The chemical problem at this site is that hydrophobic side chains, acidic residues and exposed backbone sit close together, so a binder has to cover nonpolar surface without burying polar groups unpaired. The target is a DUF6916 domain-containing protein from an Acidobacteriota bacterium, and the binder is a nanobody, numbered sequentially rather than by an antibody scheme. All structures and binding changes here are computed, and none has been checked by measurement.

Target: MLDQLTIETFEPLVGTTFWLHTQDETGRRKIQLRLERAAKVMESEAAHLPRNPFSLYFLGPGSIYLEQKIYHLTQEDAFPEGLDIFLVPISKEANGYQYEAVFV

Starting nanobody: EVQLVESGGGLVQTGDSLRLSCAASGSTISNKTLAWFRQAPGKQRELVARVTKYGSTNYADFAKVRFTISRDTAKQTVYLQMSSLRPEDTAVYYCAVYSPRRVYWGQGTQVTVSS

In silico complex, binder last:
């Protein structure tokens, strides 16, 4: 379950590829995202949460904009069956779109 | 259920070489991604090198020229060959094995590089 995952699960996966599985007008698609960073969230209200909150930051291709939504992501080593993750676009860079996933 | 035991650390001088070993038991590592991480005092644990289950490697910038990750699946062992060691390489080095929803870690082995 997502509520049992901690930042320590993802830190060793920084720099690896996650595959986002979606469907568009042409059929099923796999979009490559790179996990760029895992970081702790500031602790203002965090003390009441069942785990310490953290964020994951993904870089996706500049040719595809992913709206704010829950997506199914796989990672071949740690999440071959996948996770459903809420992604929020946070910026456009020269080399692609950046997204944040917050785990609280 | 993988257990990992690192060895080969120690005190060495600038310019020396060391080979770290990580013996795995409990489960095969032949089809798994393996990595070495390190943690210096007061710093976050950082990737040194990773070898995927398909044989591709990824190195941190500081390691690209001087360090080599390899595996010997017959011996259930992953290695980190370190050369041209520098004082900034001083850290506890950890072996890691990636599994579904869990990364297994060894206890770490200390490497100390004196000037």
């Amino acid at each position: 379950m997502l509520d049992q995952l901690t930042i320590e699960t993802f830190e060793p996966l920084v720099g690896t590829t996650f595959w986002l599985h979606t469907q568009d007008e042409t059929g099923r698609r796999k979009i490559q995202l790179r996990l760029e960073r895992a970081a702790k969230v500031m602790e203002s209200e965090a003390a009441h949460l069942p785990r310490n909150p953290f964020s994951l930051y993904f870089l996706g291709p500049g040719s595809i904009y992913l709206e704010q939504k829950i997506y199914h992501l796989t990672q071949e080593d740690a999440f071959p069956e996948g996770l459903d993750i809420f992604l929020v676009p946070i910026s456009k860079e020269a080399n692609g779109y950046q997204y944040e996933a917050v785990f609280v | 259920e993988v257990q990992l035991v690192e060895s080969g650390g120690g005190l060495v001088q600038t310019g020396d070489s060391l080979r770290l070993s990580c013996a795995a038991s409990g489960s095969t590592i032949s089809n798994k991604t393996l990595a070495w991480f390190r943690q210096a005092p007061g710093k976050q644990r950082e990737l040194v090198a990773r070898v995927t289950k398909y044989g591709s490697t990824n190195y941190a910038d500081f390691a690209k020229v001087r360090f080599t990750i390899s595996r010997d699946t017959a011996k259930q062992t992953v290695y980190l060959q370190m050369s041209s060691l520098r004082p900034e390489d001083t850290a506890v080095y950890y072996c890691a094995v990636y599994s579904p929803r869990r990364v297994y870690w060894g206890q770490g082995t200390q490497v100390t590089v004196s000037s």

In the starting model, the binder's Phe37, Tyr98, Val103 and Trp105 gather around the target's Pro12. CDR1 and CDR2 supply polar contacts, while CDR3 reaches the target loop around Phe79. This design is the first incumbent, the best so far, against which a mutant is judged.

## Mutant 1: Y98F/P100L/R101Y

The predicted effect of Y98F/P100L/R101Y on affinity is strongly detrimental. In the incumbent, Tyr98 hydrogen-bonds to the target's Pro12 backbone, Pro100 rests against target Pro80, and Arg101 lies along target Phe79. The mutant has no dependable bound model. Losing the tyrosine hydroxyl or the proline's rigidity could matter, but the substitutions cannot be separated.

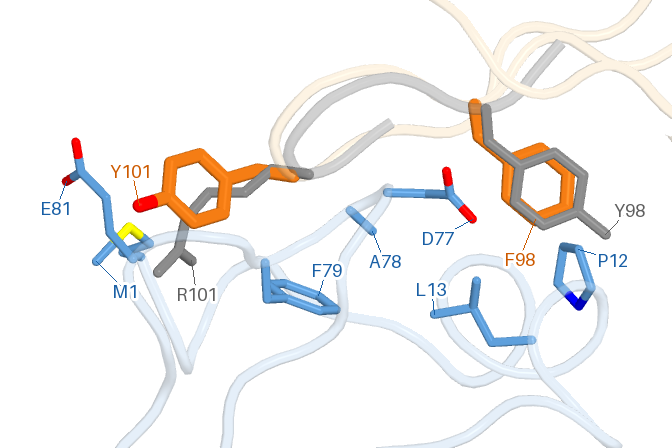
R101Y and Y98F near target Pro12, Asp77 and Phe79, with old side chains gray, new ones orange and target residues blue. In every panel, a dashed line is a polar contact in that particular model; the description keeps to bonds found in a majority of the models.

## Mutant 2: Y54K/S99A

The Y54K/S99A mutant is predicted to bind more strongly than the incumbent and replaces it. Before and after, binder position 54 in CDR2 only grazes target Glu76, and position 99 in CDR3 only grazes Asp77 and Ala78. A lysine might suit the acidic surroundings, but the contacts do not explain the gain.

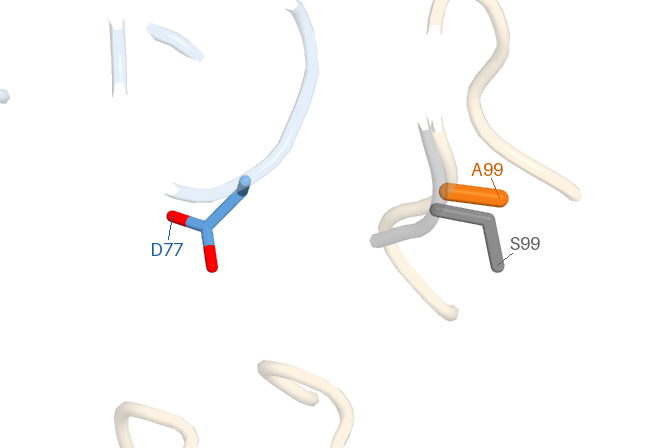
S99A beside target Asp77.

## Mutant 3: R101S/V103E

Following R101S/V103E, the modelled complex is far less stable. The incumbent's Arg101 covers target Phe79 and hydrogen-bonds to the backbones of Met1 and Ala78, while its Val103 touches Pro12. No reliable pose emerges for the mutant. Serine offers little cover and glutamate brings charge to a nonpolar contact, so either could be responsible.

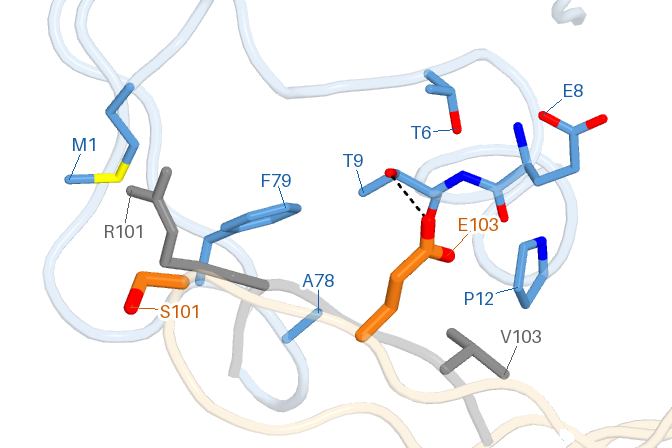
R101S and V103E with target Met1, Pro12, Ala78 and Phe79.

## Mutant 4: R50N/K53Y

R50N/K53Y appears to impair predicted binding severely. In CDR2, Arg50 hydrogen-bonds to the target backbone at Pro12 and Val14, and Lys53 to the backbone at Glu76. Asparagine has much less reach than arginine, and tyrosine lacks lysine's charge and flexibility. The mutant cannot be placed with confidence, so these explanations remain inferences.

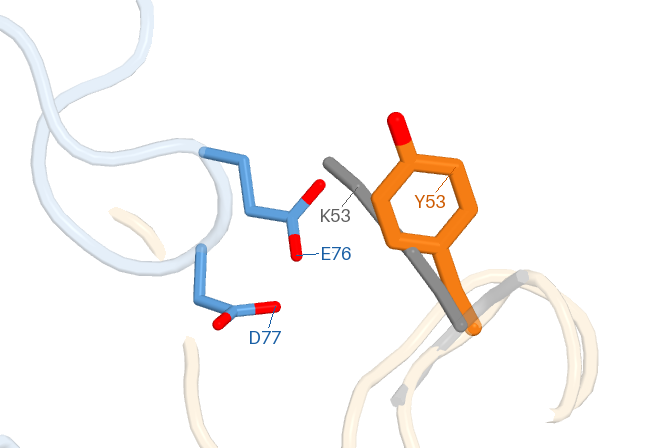
K53Y near target Glu76 and Asp77, with the mutant laid onto the earlier design's pose.

## Mutant 5: R50Q/A99Y

Essentially no effect on affinity is expected from R50Q/A99Y, and the incumbent stays. The nanobody does, however, adopt a different pose. Where Arg50 bonded to target Pro12 and Val14, Gln50 contacts Lys69 and Ile70 and bonds to the Ile70 backbone. Tyr99 just brushes target Phe86. The tie therefore does not show that glutamine can do arginine's job at the original site.

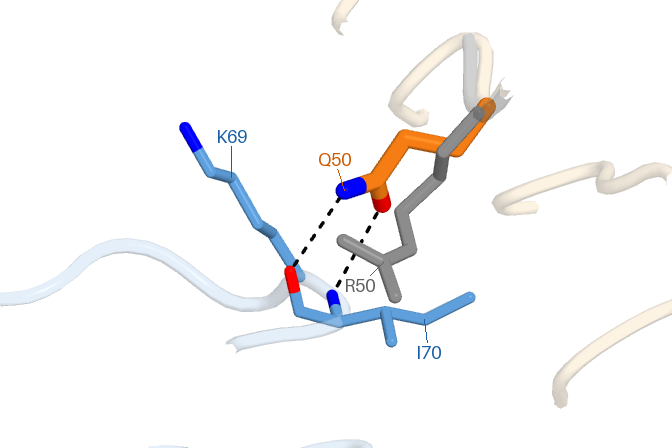
R50Q near target Lys69 and Ile70, with the old binder laid onto the new pose.

## Mutant 6: T33H

The T33H mutant is predicted to bind far less strongly than the incumbent. Thr33 in CDR1 sits against target Asp77 and hydrogen-bonds to it, whereas histidine leaves no trustworthy pose. Since this substitution comes alone, the loss belongs to position 33. An imidazole can donate a hydrogen bond too, but probably does not fit the geometry that suits a small hydroxyl side chain.

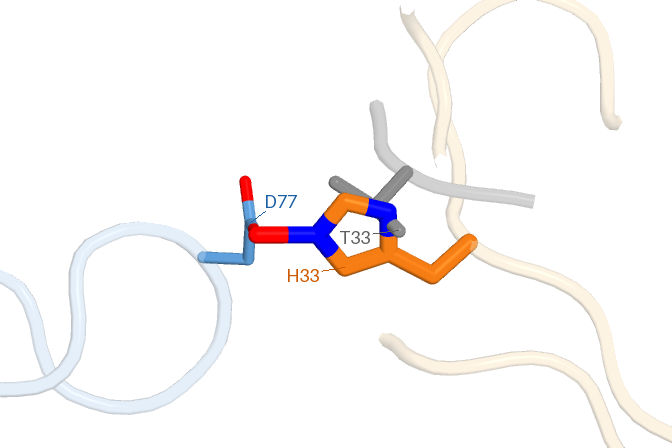
T33H beside target Asp77.

## Mutant 7: R101W

Following R101W, the complex is predicted to be more stable, and this becomes the incumbent. Trp101 gives up arginine's hydrogen bond to target Met1 but keeps the main-chain bond to Ala78. It contacts Leu5 and Leu83 as well as Phe79. The broad indole likely buries this hydrophobic patch better than a slender, charged side chain can.

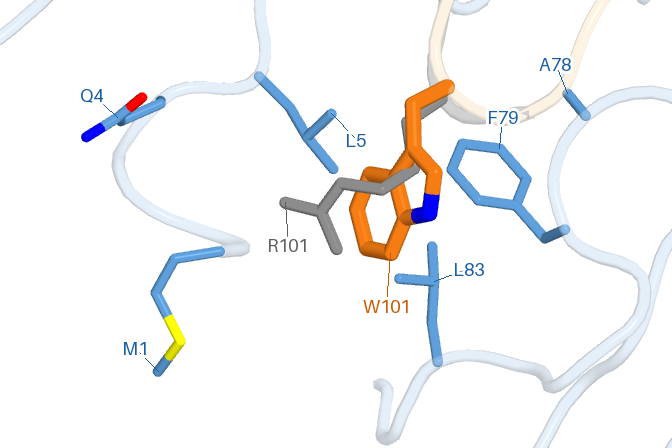
R101W among target Met1, Leu5, Ala78, Phe79 and Leu83.

## Mutant 8: K53H/Y98V/A99V

K53H/Y98V/A99V appears to weaken modelled binding greatly. His53 trades the hydrogen bond to the target's Glu76 backbone for one to Asp77. Val98 still touches Pro12, Leu13 and Asp77 and adds Ala78, but loses tyrosine's bond to Pro12. Val99 stays peripheral.

Elsewhere, binder Arg45 gains a salt bridge to target Glu8, and binder Val103 meets target Thr9. These additions apparently do not compensate, which suggests that the lost backbone bonds or the aromatic ring matter more.

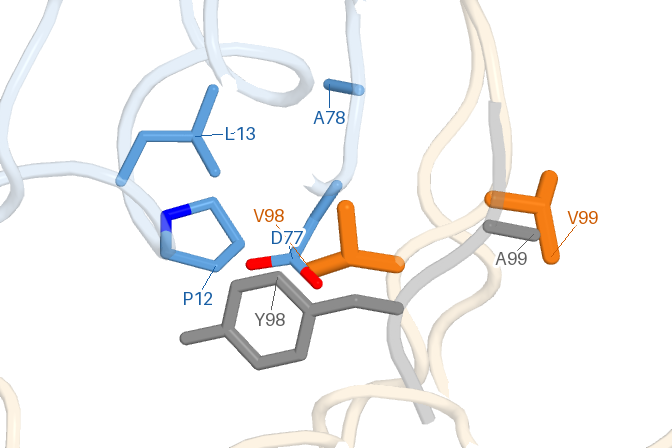
Y98V and A99V with target Pro12, Leu13, Asp77 and Ala78.

## Mutant 9: T33L/Y98K

The computed effect of T33L/Y98K on affinity is heavily detrimental, and no convincing complex results. Leucine cannot make Thr33's hydrogen bond to target Asp77. Lysine might pair with that aspartate, but it is a poor replacement for Tyr98's ring against target Pro12 and Leu13. Both changes may contribute.

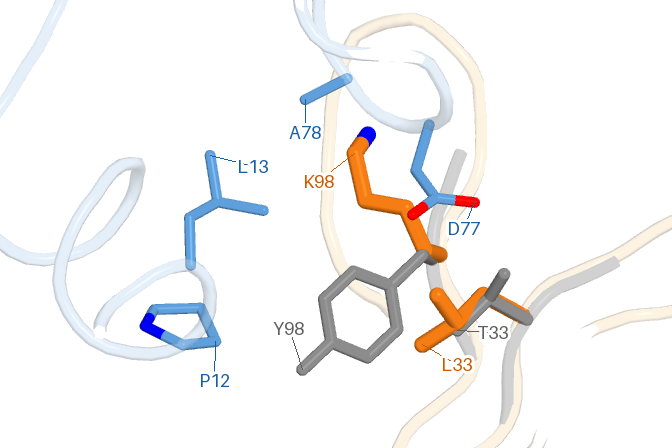
Y98K and T33L near target Pro12, Leu13 and Asp77, with the mutant laid onto the earlier design's pose.

## Mutant 10: R50G/T52V

The R50G/T52V mutant is expected to bind much more weakly than the incumbent, and its placement is uncertain. Glycine removes the side chain that bonds to target Pro12 and Val14 and leans on Thr16. Binder Thr52 hardly reaches target Glu76, so the arginine is the likelier loss, although valine could also disturb CDR2.

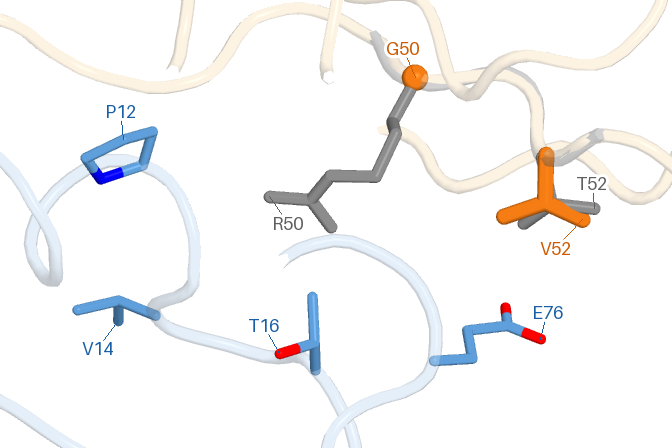
R50G and T52V near target Pro12, Val14, Thr16 and Glu76, with the mutant laid onto the earlier design's pose.

## Mutant 11: T33S/W101G

Following T33S/W101G, the predicted complex is much less stable. Ser33 preserves threonine's contact and hydrogen bond with target Asp77. Gly101 keeps the main-chain bond to target Ala78 but leaves Leu5, Phe79 and Leu83 uncovered. The contacts point toward the missing indole, though they do not prove serine harmless.

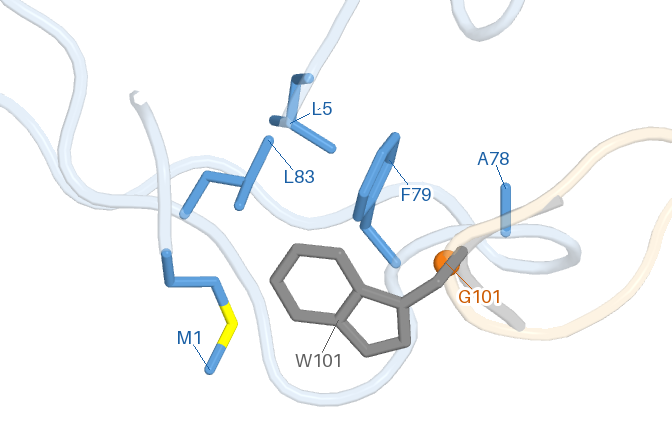
W101G opposite target Leu5, Ala78, Phe79 and Leu83.

## Mutant 12: K53R/Y98F/A99Q

K53R/Y98F/A99Q appears to impair binding badly in the prediction, which settles on no firm pose. Arginine keeps Lys53's charge but changes the group that meets the target's Glu76 backbone. Phenylalanine drops the hydroxyl that bonds to target Pro12, and glutamine adds bulk near Asp77. Both mutants containing Y98F fare poorly, but neither isolates it.

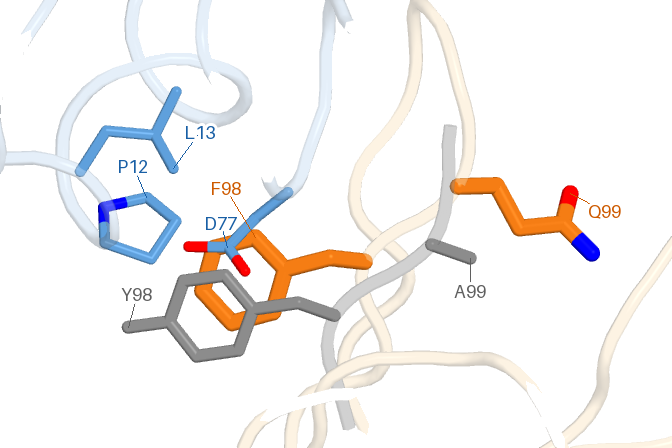
Y98F and A99Q with target Pro12, Leu13 and Asp77.

## Mutant 13: K54S/N58E/V103T

The predicted effect of K54S/N58E/V103T on affinity is beneficial, making it the incumbent. Neither lysine nor serine at binder position 54 has a lasting target contact, and Glu58, like asparagine before it, only skims target Gly15. Thr103, similar in shape to valine, retains the contact with target Pro12. These nearly unchanged contacts leave the gain unexplained.

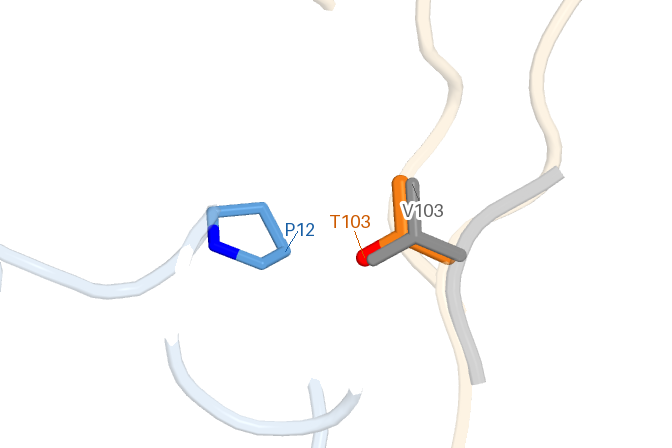
V103T against target Pro12.

## Mutant 14: R50Y/Y98H/P100K

The R50Y/Y98H/P100K mutant is computed to bind far more weakly than the incumbent, with no credible pose. It replaces both side chains that hydrogen-bond to the target's Pro12 backbone, and the new rings probably cannot put donors in the same places. Lysine also removes the backbone restraint of Pro100 in CDR3.

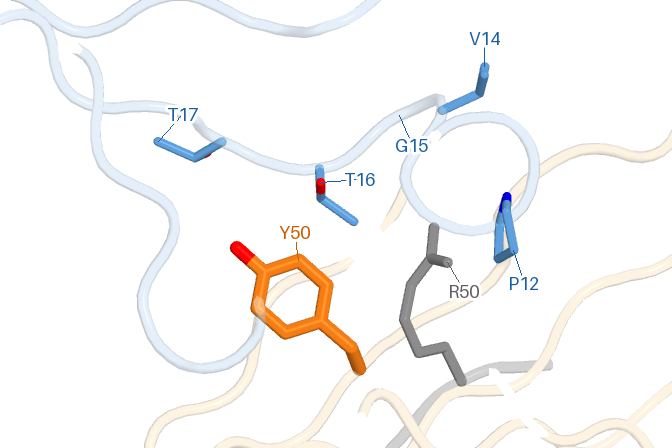
R50Y near target Pro12, Val14, Gly15 and Thr16.

## Mutant 15: P100N

Following P100N, the modelled complex is far less stable and has no well-defined arrangement. The incumbent's Pro100 makes only glancing contact with target Asp77 and Ala78, so lost packing hardly accounts for this. Proline may instead shape CDR3 and position its neighbors, which would also fit the poor results with leucine and lysine here.

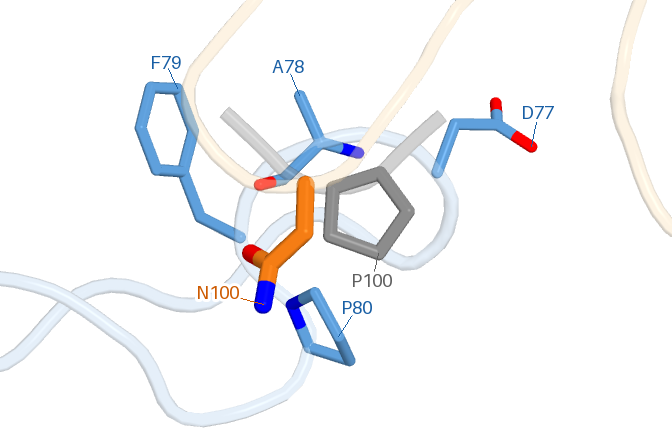
P100N near target Asp77, Ala78, Phe79 and Pro80.

## Mutant 16: W101A

W101A appears to impair predicted binding, plainly but not drastically, so the incumbent stands. Ala101 retains the main-chain bond to target Ala78 but loses tryptophan's contacts with Met1, Leu5, Phe79 and Leu83. This single substitution supports the inference that covering the patch is valuable in itself.

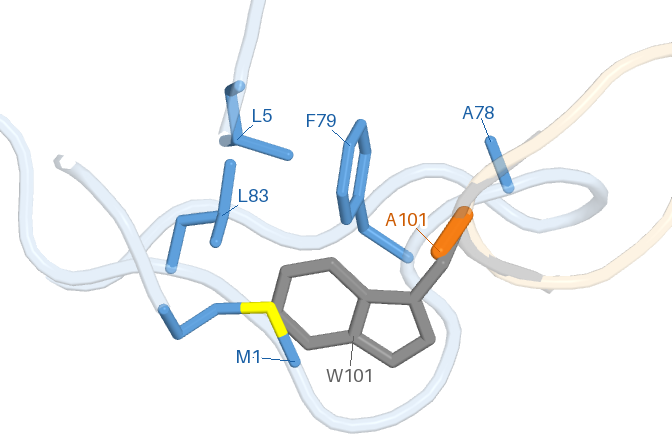
W101A opposite target Met1, Leu5, Phe79 and Leu83.

## What this target wants

The best design is mutant 13, carrying Y54S/N58E/S99A/R101W/V103T relative to the start. It is predicted to bind far better than the starting nanobody, with a confidently modelled interface.

Final nanobody: EVQLVESGGGLVQTGDSLRLSCAASGSTISNKTLAWFRQAPGKQRELVARVTKSGSTEYADFAKVRFTISRDTAKQTVYLQMSSLRPEDTAVYYCAVYAPWRTYWGQGTQVTVSS

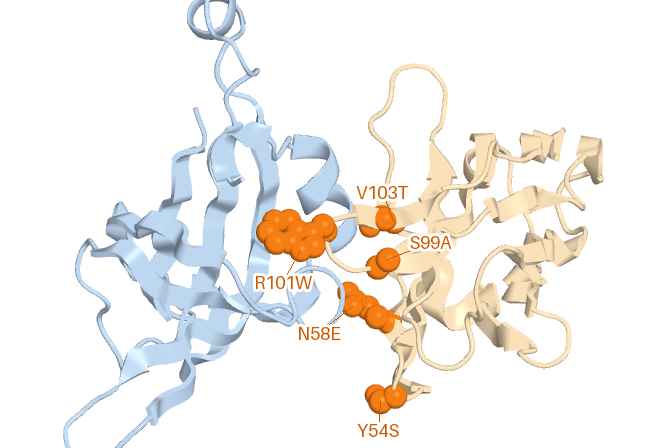
The final complex, with the target pale blue, the binder pale orange and side chains that differ from the start as orange spheres.

The predictions favor a large hydrophobic side chain at binder position 101, where tryptophan covers the target's Met1, Leu5, Phe79 and Leu83. R101W is the only gain traceable to one substitution. They also favor a small hydroxyl side chain at 33 for target Asp77, and proline at 100, probably for loop shape.

The best models keep Arg50, Lys53 and Tyr98, which hydrogen-bond to the target backbone at Pro12, Val14 and Glu76, although these positions are only ever changed in combination. Around target Pro12, they retain the aromatic Phe37 and Trp105, both untested, and accept valine or threonine at 103.

The predictions argue against shrinking 101, enlarging 33, replacing Pro100 or sacrificing those backbone bonds, and less certainly against charge at 103. Peripheral positions such as 54 and 58 appear to offer more room for change.